# Redesigning a minibinder against an Alteromonas DUF1963 protein

A surface that mixes carboxylates with hydrophobic side chains makes conflicting demands: nonpolar groups gain from burial, while charges pay to lose their water. An 83-residue minibinder faces this problem on a DUF1963 domain-containing protein from Alteromonas sediminis. All structures and binding outcomes here are computer predictions, not measurements.

Target sequence: MVWAMPSPGLPFLPKATVNKECYAMTMFTRPDFLEEKSKKVSIWASTVPQSEIPDDYFAESYGEDDDYSEFCKDFNMGWYDHDFAEIADEYGENNLEKLSLASFGESFAEEACKQCGDAIIDVFFLLYDIKYDPSRSGVKESKYFRFIGVFNYEV

Starting binder: GSYRVRMEVDEPEKLSLSARHVLDQLKHLARKINSDPENSEEYLEFLAMIIYFAAKRGLAEYRIEGNVIYVNIDGMDIRIEIE

A model of the two together, with the target as the first chain:
Amino acid sequence: MVWAMPSPGLPFLPKATVNKECYAMTMFTRPDFLEEKSKKVSIWASTVPQSEIPDDYFAESYGEDDDYSEFCKDFNMGWYDHDFAEIADEYGENNLEKLSLASFGESFAEEACKQCGDAIIDVFFLLYDIKYDPSRSGVKESKYFRFIGVFNYEV
Amino acid sequence: GSYRVRMEVDEPEKLSLSARHVLDQLKHLARKINSDPENSEEYLEFLAMIIYFAAKRGLAEYRIEGNVIYVNIDGMDIRIEIE
């Protein structure tokens, strides 16, 4: 079983040996530094209201199979690390606010918002460190979502 | 070092797409920690990162008591004991 990590590795936790109690306390300490790297995030925007999207649309089988989410099937994605994804749906009153509240949204929210035009988007799906390419997958828009682009983000 | 986690969830009848996704991420990482001791620290760091950013986004609240992380996401209580 293998999964990919971002190039920055694990900047959020100290490298020193700690007991489990101390380790738990230090896990939530903000790191002292951030590596400056150019990173990519792929973003999709819903084309229907959230109420029309199945509750389990992004759910994967929790087993030994690589990819079982309906989203993955709709976009011909063979494998990606679901731990690098975010969904923006309940916070933010407009497209820009929703995107700005994503973990690294300050880097890309304005640019990504421009790709939405005048559409009011209920749900954004963000996949960090993956460059989705609809010319290779053959899918730019599917049943519930449309791919809106690849953007840069910074940690 | 190597780690194990025990995760308990009081899952409500309805979850938003974002809350369900975070829960699924935590469950997935908990399984990876428990099944792969050689990489358990790396997976645990990632699990912590997921919780940290969920809280920063306003989706979650968390607190740490000893070796236990308590997480609340949109009213859903999650208890993660680190061993």

The binder's first helix lies along the target's 82–89 stretch, with L17 reaching a hydrophobic patch beside it, and the second helix approaches the target's F12, F84 and F104. Each mutant is made from the template, the best design so far, and compared with it. Residues belong to the binder unless assigned to the target.

## Y3W + A48I

As a result of Y3W + A48I, predicted affinity holds. Neither position, one near the N-terminus and one in helix 2, engages the target steadily before or after. The binder resettles and Y52 meets the target's M5, but the added bulk brings no evident benefit. The template stays.

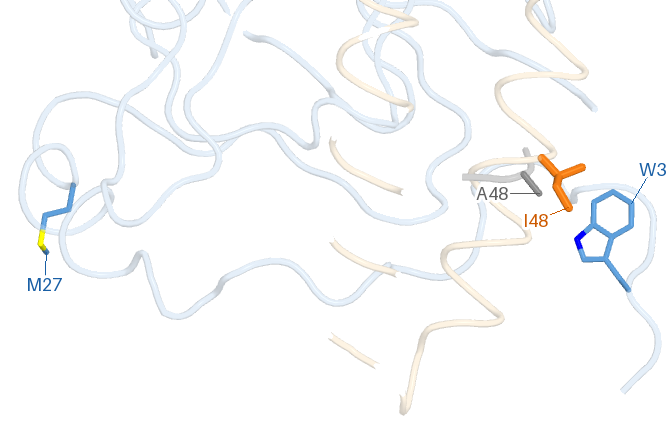
A48I near the target's W3 and M27, with the old side chain gray, the new one orange and target residues blue. These views use one predicted model apiece and draw its polar contacts as dashes; the text follows the consensus of the predictions, so the two can differ.

## E42M

If E42M is made, the binder is expected to bind about equally well. Neither glutamate nor methionine finds a lasting partner from this spot in helix 2, which probably explains why removing the charge matters little. The substitution is dropped.

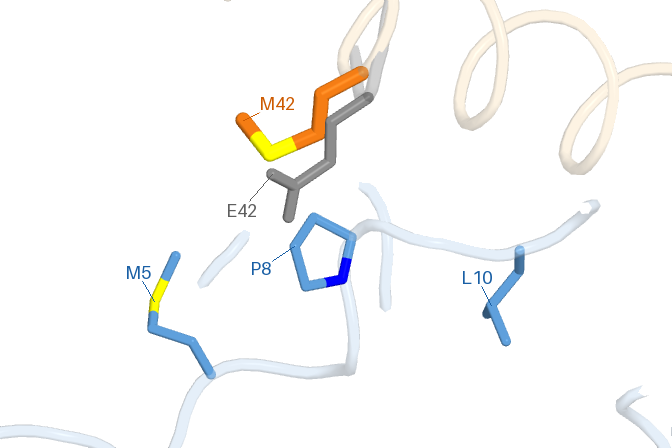
E42M with the target's M5, P8 and L10.

## Y52L + R57F

With Y52L + R57F, the binder is predicted to hold the target far less firmly, and it cannot be placed reliably. In helix 2, Y52 only grazes the target's F28, whereas R57 lies against the target's E86 and hydrogen-bonds to the backbone of its I87. Phenylalanine cannot donate that bond, a plausible cause, though Y52L may contribute. The template stands.

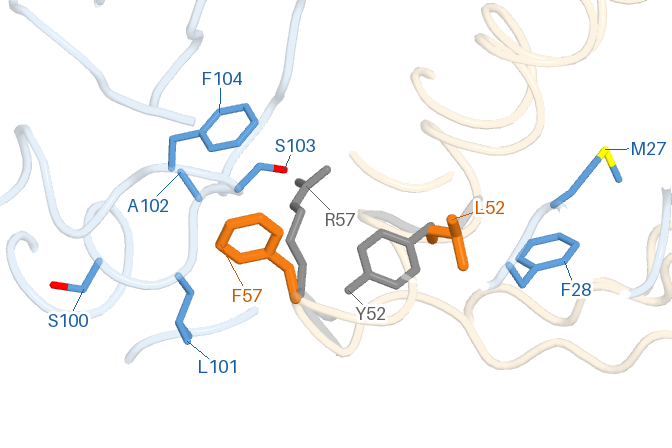
Y52L + R57F overlaid on the template's pose, near the target's F28 and residues 100–104.

## M49F

Applied to the template, M49F disfavors binding in the prediction. M49, in helix 2, rests against the target's F12. The mutant has no dependable bound structure, so one can only infer that a rigid ring fits less easily than a flexible thioether. Methionine stays.

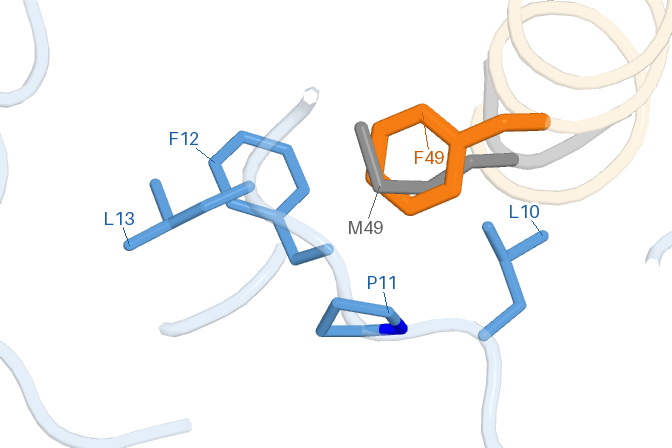
M49F beside the target's L10, P11, F12 and L13.

## Y3M + E42R

The binder with Y3M + E42R is predicted to underperform the template. Neither position gains a steady contact, yet the binder moves. H21 and I50 reach the target's F58 and F84, while H21 and Q25 lose hydrogen bonds to the backbone of the target's A85 and D83, and S18 leaves its I87. These losses may explain the result, though their link to the substitutions is unclear. Both are discarded.

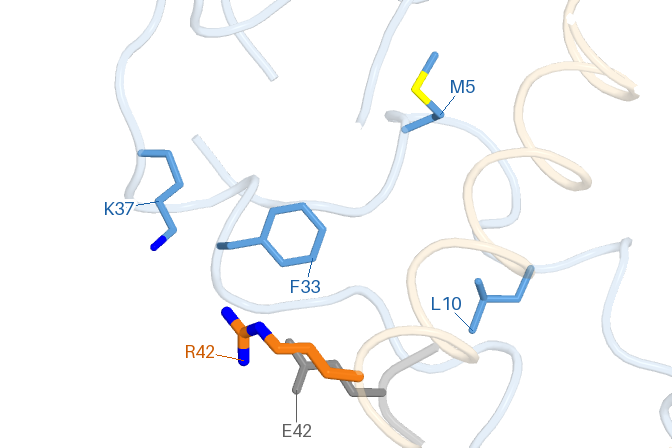
E42R with the target's M5, L10, F33 and K37.

## E45R + Y62K

As a result of E45R + Y62K, computed affinity decreases. E45, in helix 2, only brushes the target's Y23. Arginine hydrogen-bonds to that tyrosine, touches the target's M27 and pairs with its D32, but also approaches its positive K15. In strand 2, lysine gives up most of the contact the binder's Y62 makes with the target's F28. Repulsion or lost aromatic packing could outweigh the new bonds, and neither substitution is kept.

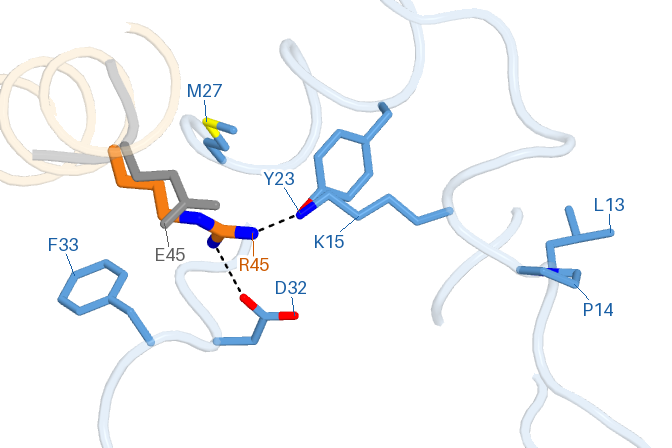
E45R among the target's K15, Y23, M27 and D32.

## S16R + D24E

If S16R + D24E is made, the binder is predicted to bind better. S16, in the loop before helix 1, hydrogen-bonds to the target's E90. Arginine reaches farther, forming salt bridges with the target's D89 and E90 and lying against its Y91. In helix 1, E24 keeps the packing and backbone hydrogen bond that D24 makes with the target's Y62. Charge complementarity is a likely explanation, but the two effects are not separated. This mutant becomes the template.

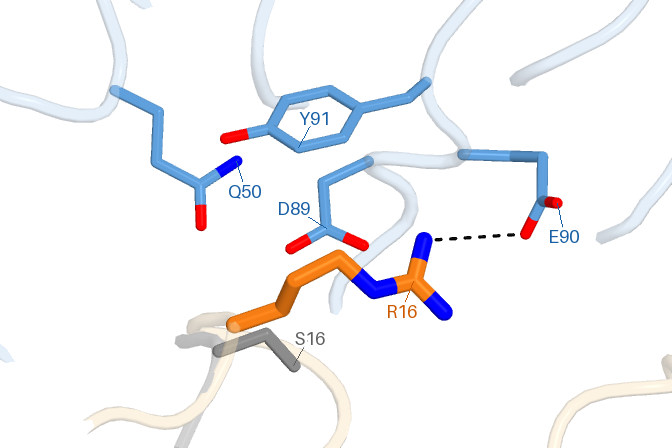
S16R beside the target's D89, E90 and Y91.

## K14G

With K14G, the modelled binder holds the target about as firmly. Glycine removes this loop residue's salt bridge to the target's D55. The bridge from R16 to the target's D89 also goes, as does the hydrogen bond from E24 to the target's Y62. Such peripheral bonds may be worth little more than the hydration they replace. The template keeps K14.

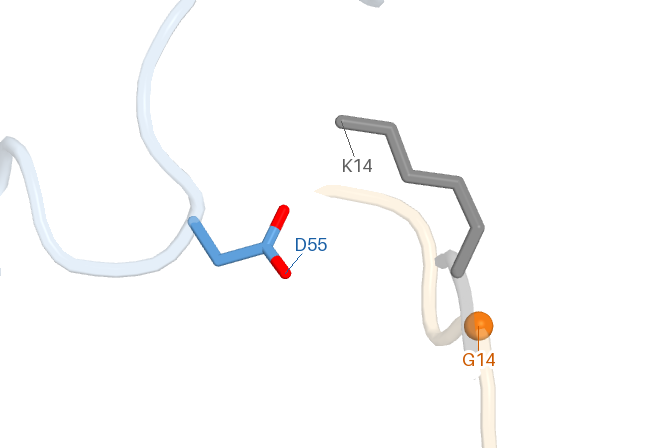
K14G opposite the target's D55.

## E24V + Y62W

Applied to the template, E24V + Y62W strongly disfavors predicted binding and leaves no trustworthy bound structure. Valine puts a branched side chain, poorly suited to helices, where E24 meets the target's Y62. Tryptophan enlarges a strand residue that now only skims the target's W3. Either could disturb the fit, and both are rejected.

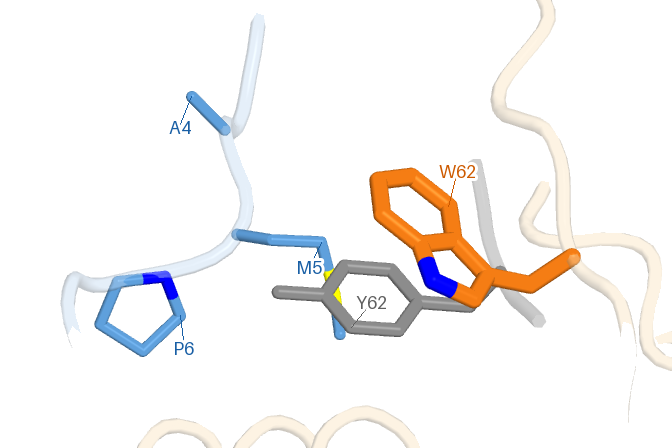
Y62W near the target's A4, M5 and P6.

## F46R

The binder with F46R is predicted to outbind the template. F46, in helix 2, lies against the target's D83 and F84, whereas arginine forms salt bridges with its D81 and D83. A cation probably suits this acidic loop better than a ring does. As the binder adjusts, I50 meets the target's D83 and K56 bonds to the backbone of its S103, while R16 loses its salt bridges and H21 its bond to the target's H82. F46R is carried forward.

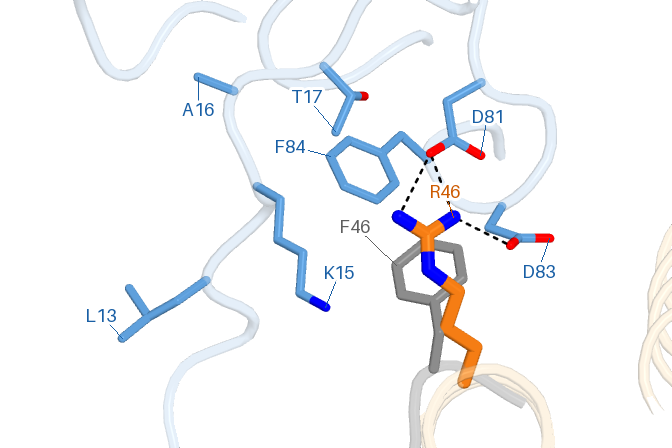
F46R with the target's D81, D83 and F84.

## L59D + I69V

As a result of L59D + I69V, predicted affinity falls sharply. L59, in the loop after helix 2, has only marginal contact with the target's Y91, and aspartate brings a negative charge near the target's E90. V69, in strand 3, gains a contact with the target's F28 that isoleucine lacks. However, R57 loses its bond to the target's I87 backbone, and R16 leaves the target's D89. Repulsion may contribute, as may altered packing within the binder. The template is unchanged.

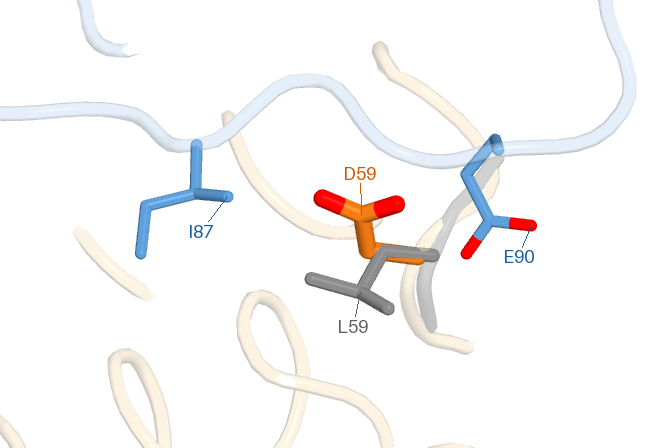
L59D near the target's I87 and E90, with the earlier binder overlaid on the new pose.

## L17S

If L17S is made, the binder is expected to bind far worse. At the start of helix 1, L17 nestles among the target's Q50, I53, D55, I87 and V123. Serine offers a hydrogen bond to the target's Q50 and a backbone bond to its D89, but loses all that packing. Polar bonds apparently cannot replace the buried hydrocarbon, so leucine stays.

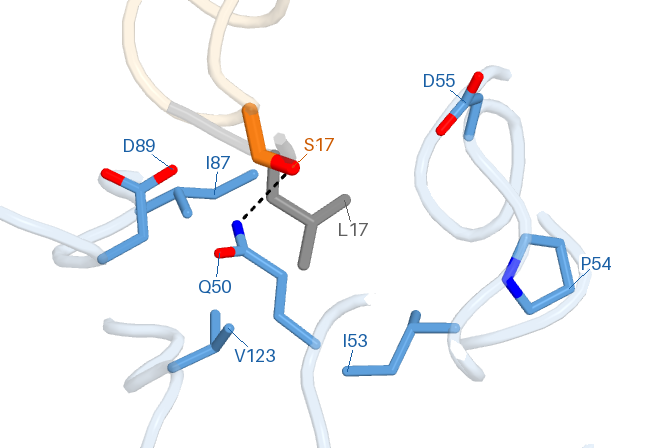
L17S amid the target's Q50, I53, D55, I87, D89 and V123.

## R16F + R57L

With R16F + R57L, the binder is predicted to hold the target much less firmly, and its placement is uncertain. In the template, R16 touches the target's D89, while R57 pairs with its E86, touches its S103 and bonds to its I87 backbone. The nonpolar replacements offer neither charge nor side-chain hydrogen bonds. Both mutants lacking R57 fare badly, which implicates it without isolating it. The arginines remain.

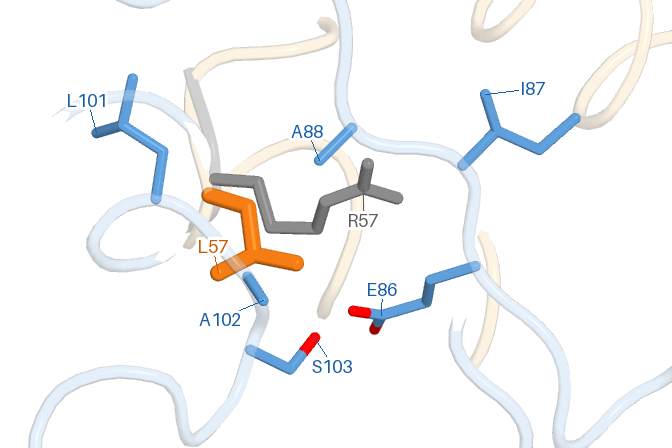
R57L overlaid on the template's pose, near the target's E86, I87 and S103.

## L59Y

Applied to the template, L59Y strongly disfavors computed binding. Tyrosine makes fuller contact with the target's Y91, and other contacts appear, including a salt bridge from R16 to the target's E90. Yet R16 leaves the target's D89 and R57 leaves its S103. These changes do not clearly explain so large a drop. Since the aspartate mutant also fares badly, leucine may help shape this loop, and it is retained.

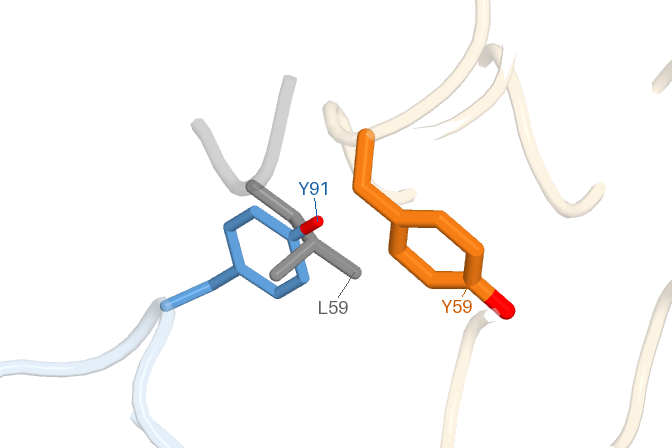
L59Y beside the target's Y91.

## L44Y + R46W

The binder with L44Y + R46W is predicted to underperform the template by a wide margin. Position 44, in helix 2, has no lasting target contact either way. W46 trades the salt bridges to the target's D81 and D83 for phenylalanine-like packing against its D83 and F84, and K56 loses its bond to the target's S103. This fits a preference for a cation at 46, though L44Y may add to the loss. Neither is adopted.

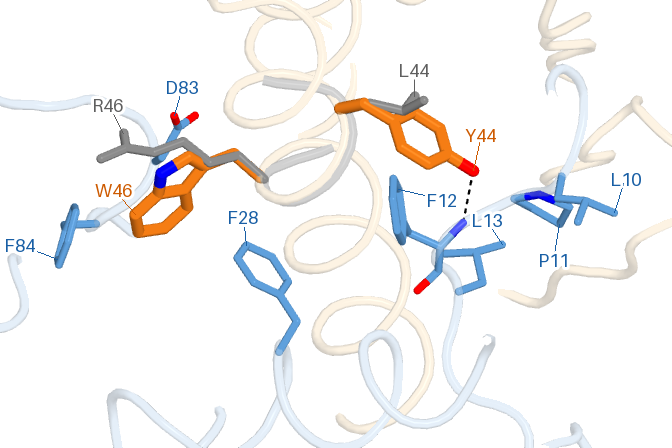
L44Y + R46W near the target's F12, F28, D83 and F84, with the earlier binder overlaid on the new pose.

## H21F + A48Y

As a result of H21F + A48Y, predicted affinity increases. In helix 1, H21 touches the target's A85 and I87. Phenylalanine keeps both contacts and adds the target's F58, H82 and F125. Position 48 still has no steady partner, and K56 loses its bond to the target's S103. Better filling of an aromatic pocket is the likely reason, although A48Y is not tested alone. Both are kept.

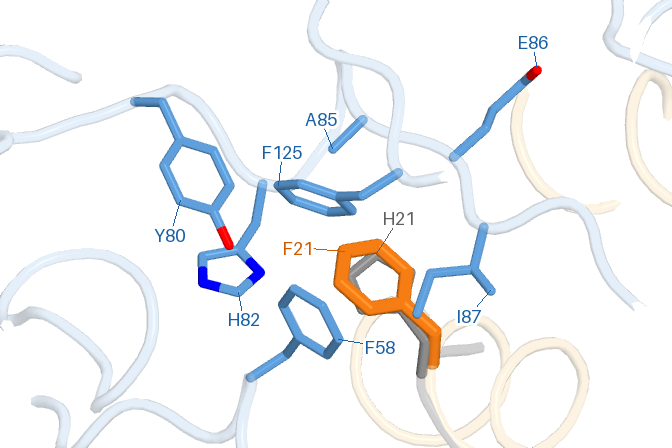
H21F among the target's F58, H82, A85, I87 and F125.

## The final design

The best design carries S16R + H21F + D24E + F46R + A48Y. It is predicted to bind far better than the starting binder, with a confidently modelled interface.

Final binder: GSYRVRMEVDEPEKLRLSARFVLEQLKHLARKINSDPENSEEYLERLYMIIYFAAKRGLAEYRIEGNVIYVNIDGMDIRIEIE

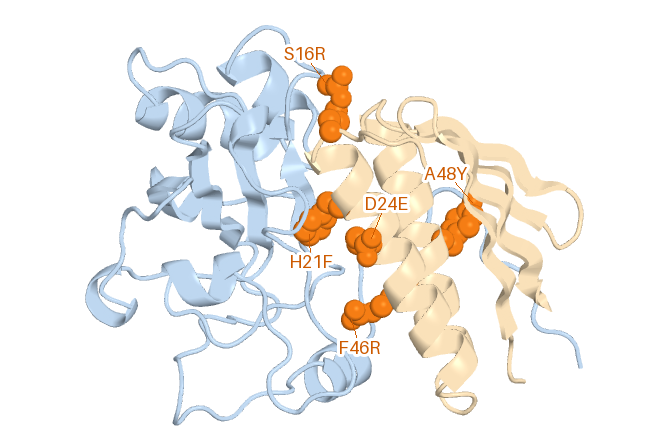
The final complex, with the target pale blue, the binder pale orange and the substituted side chains as orange spheres.

## What this target wants

The predictions favor hydrophobic side chains on helix 1: leucine at 17 against the target's I53, I87 and V123, and probably phenylalanine at 21 against its F58 and F125. Polar residues flank them, with S18 bonding to the target's D89 and Q25 to the backbone of its H82 and A85. On helix 2, F53 covers the target's S103 and F104.

At the acidic edges they favor arginine, most clearly at 46, facing the target's D81 and D83. The evidence is less direct for R57, beside the target's E86 and I87, and for R16, beside its D89.

They argue against serine at 17, phenylalanine at 49 and tyrosine at 59, and more tentatively against an acid near the target's E90, a ring at 46, or replacing R57 or the binder's Y62. Extra contacts alone do not ensure a predicted gain, particularly when the binder gives up established ones to make them.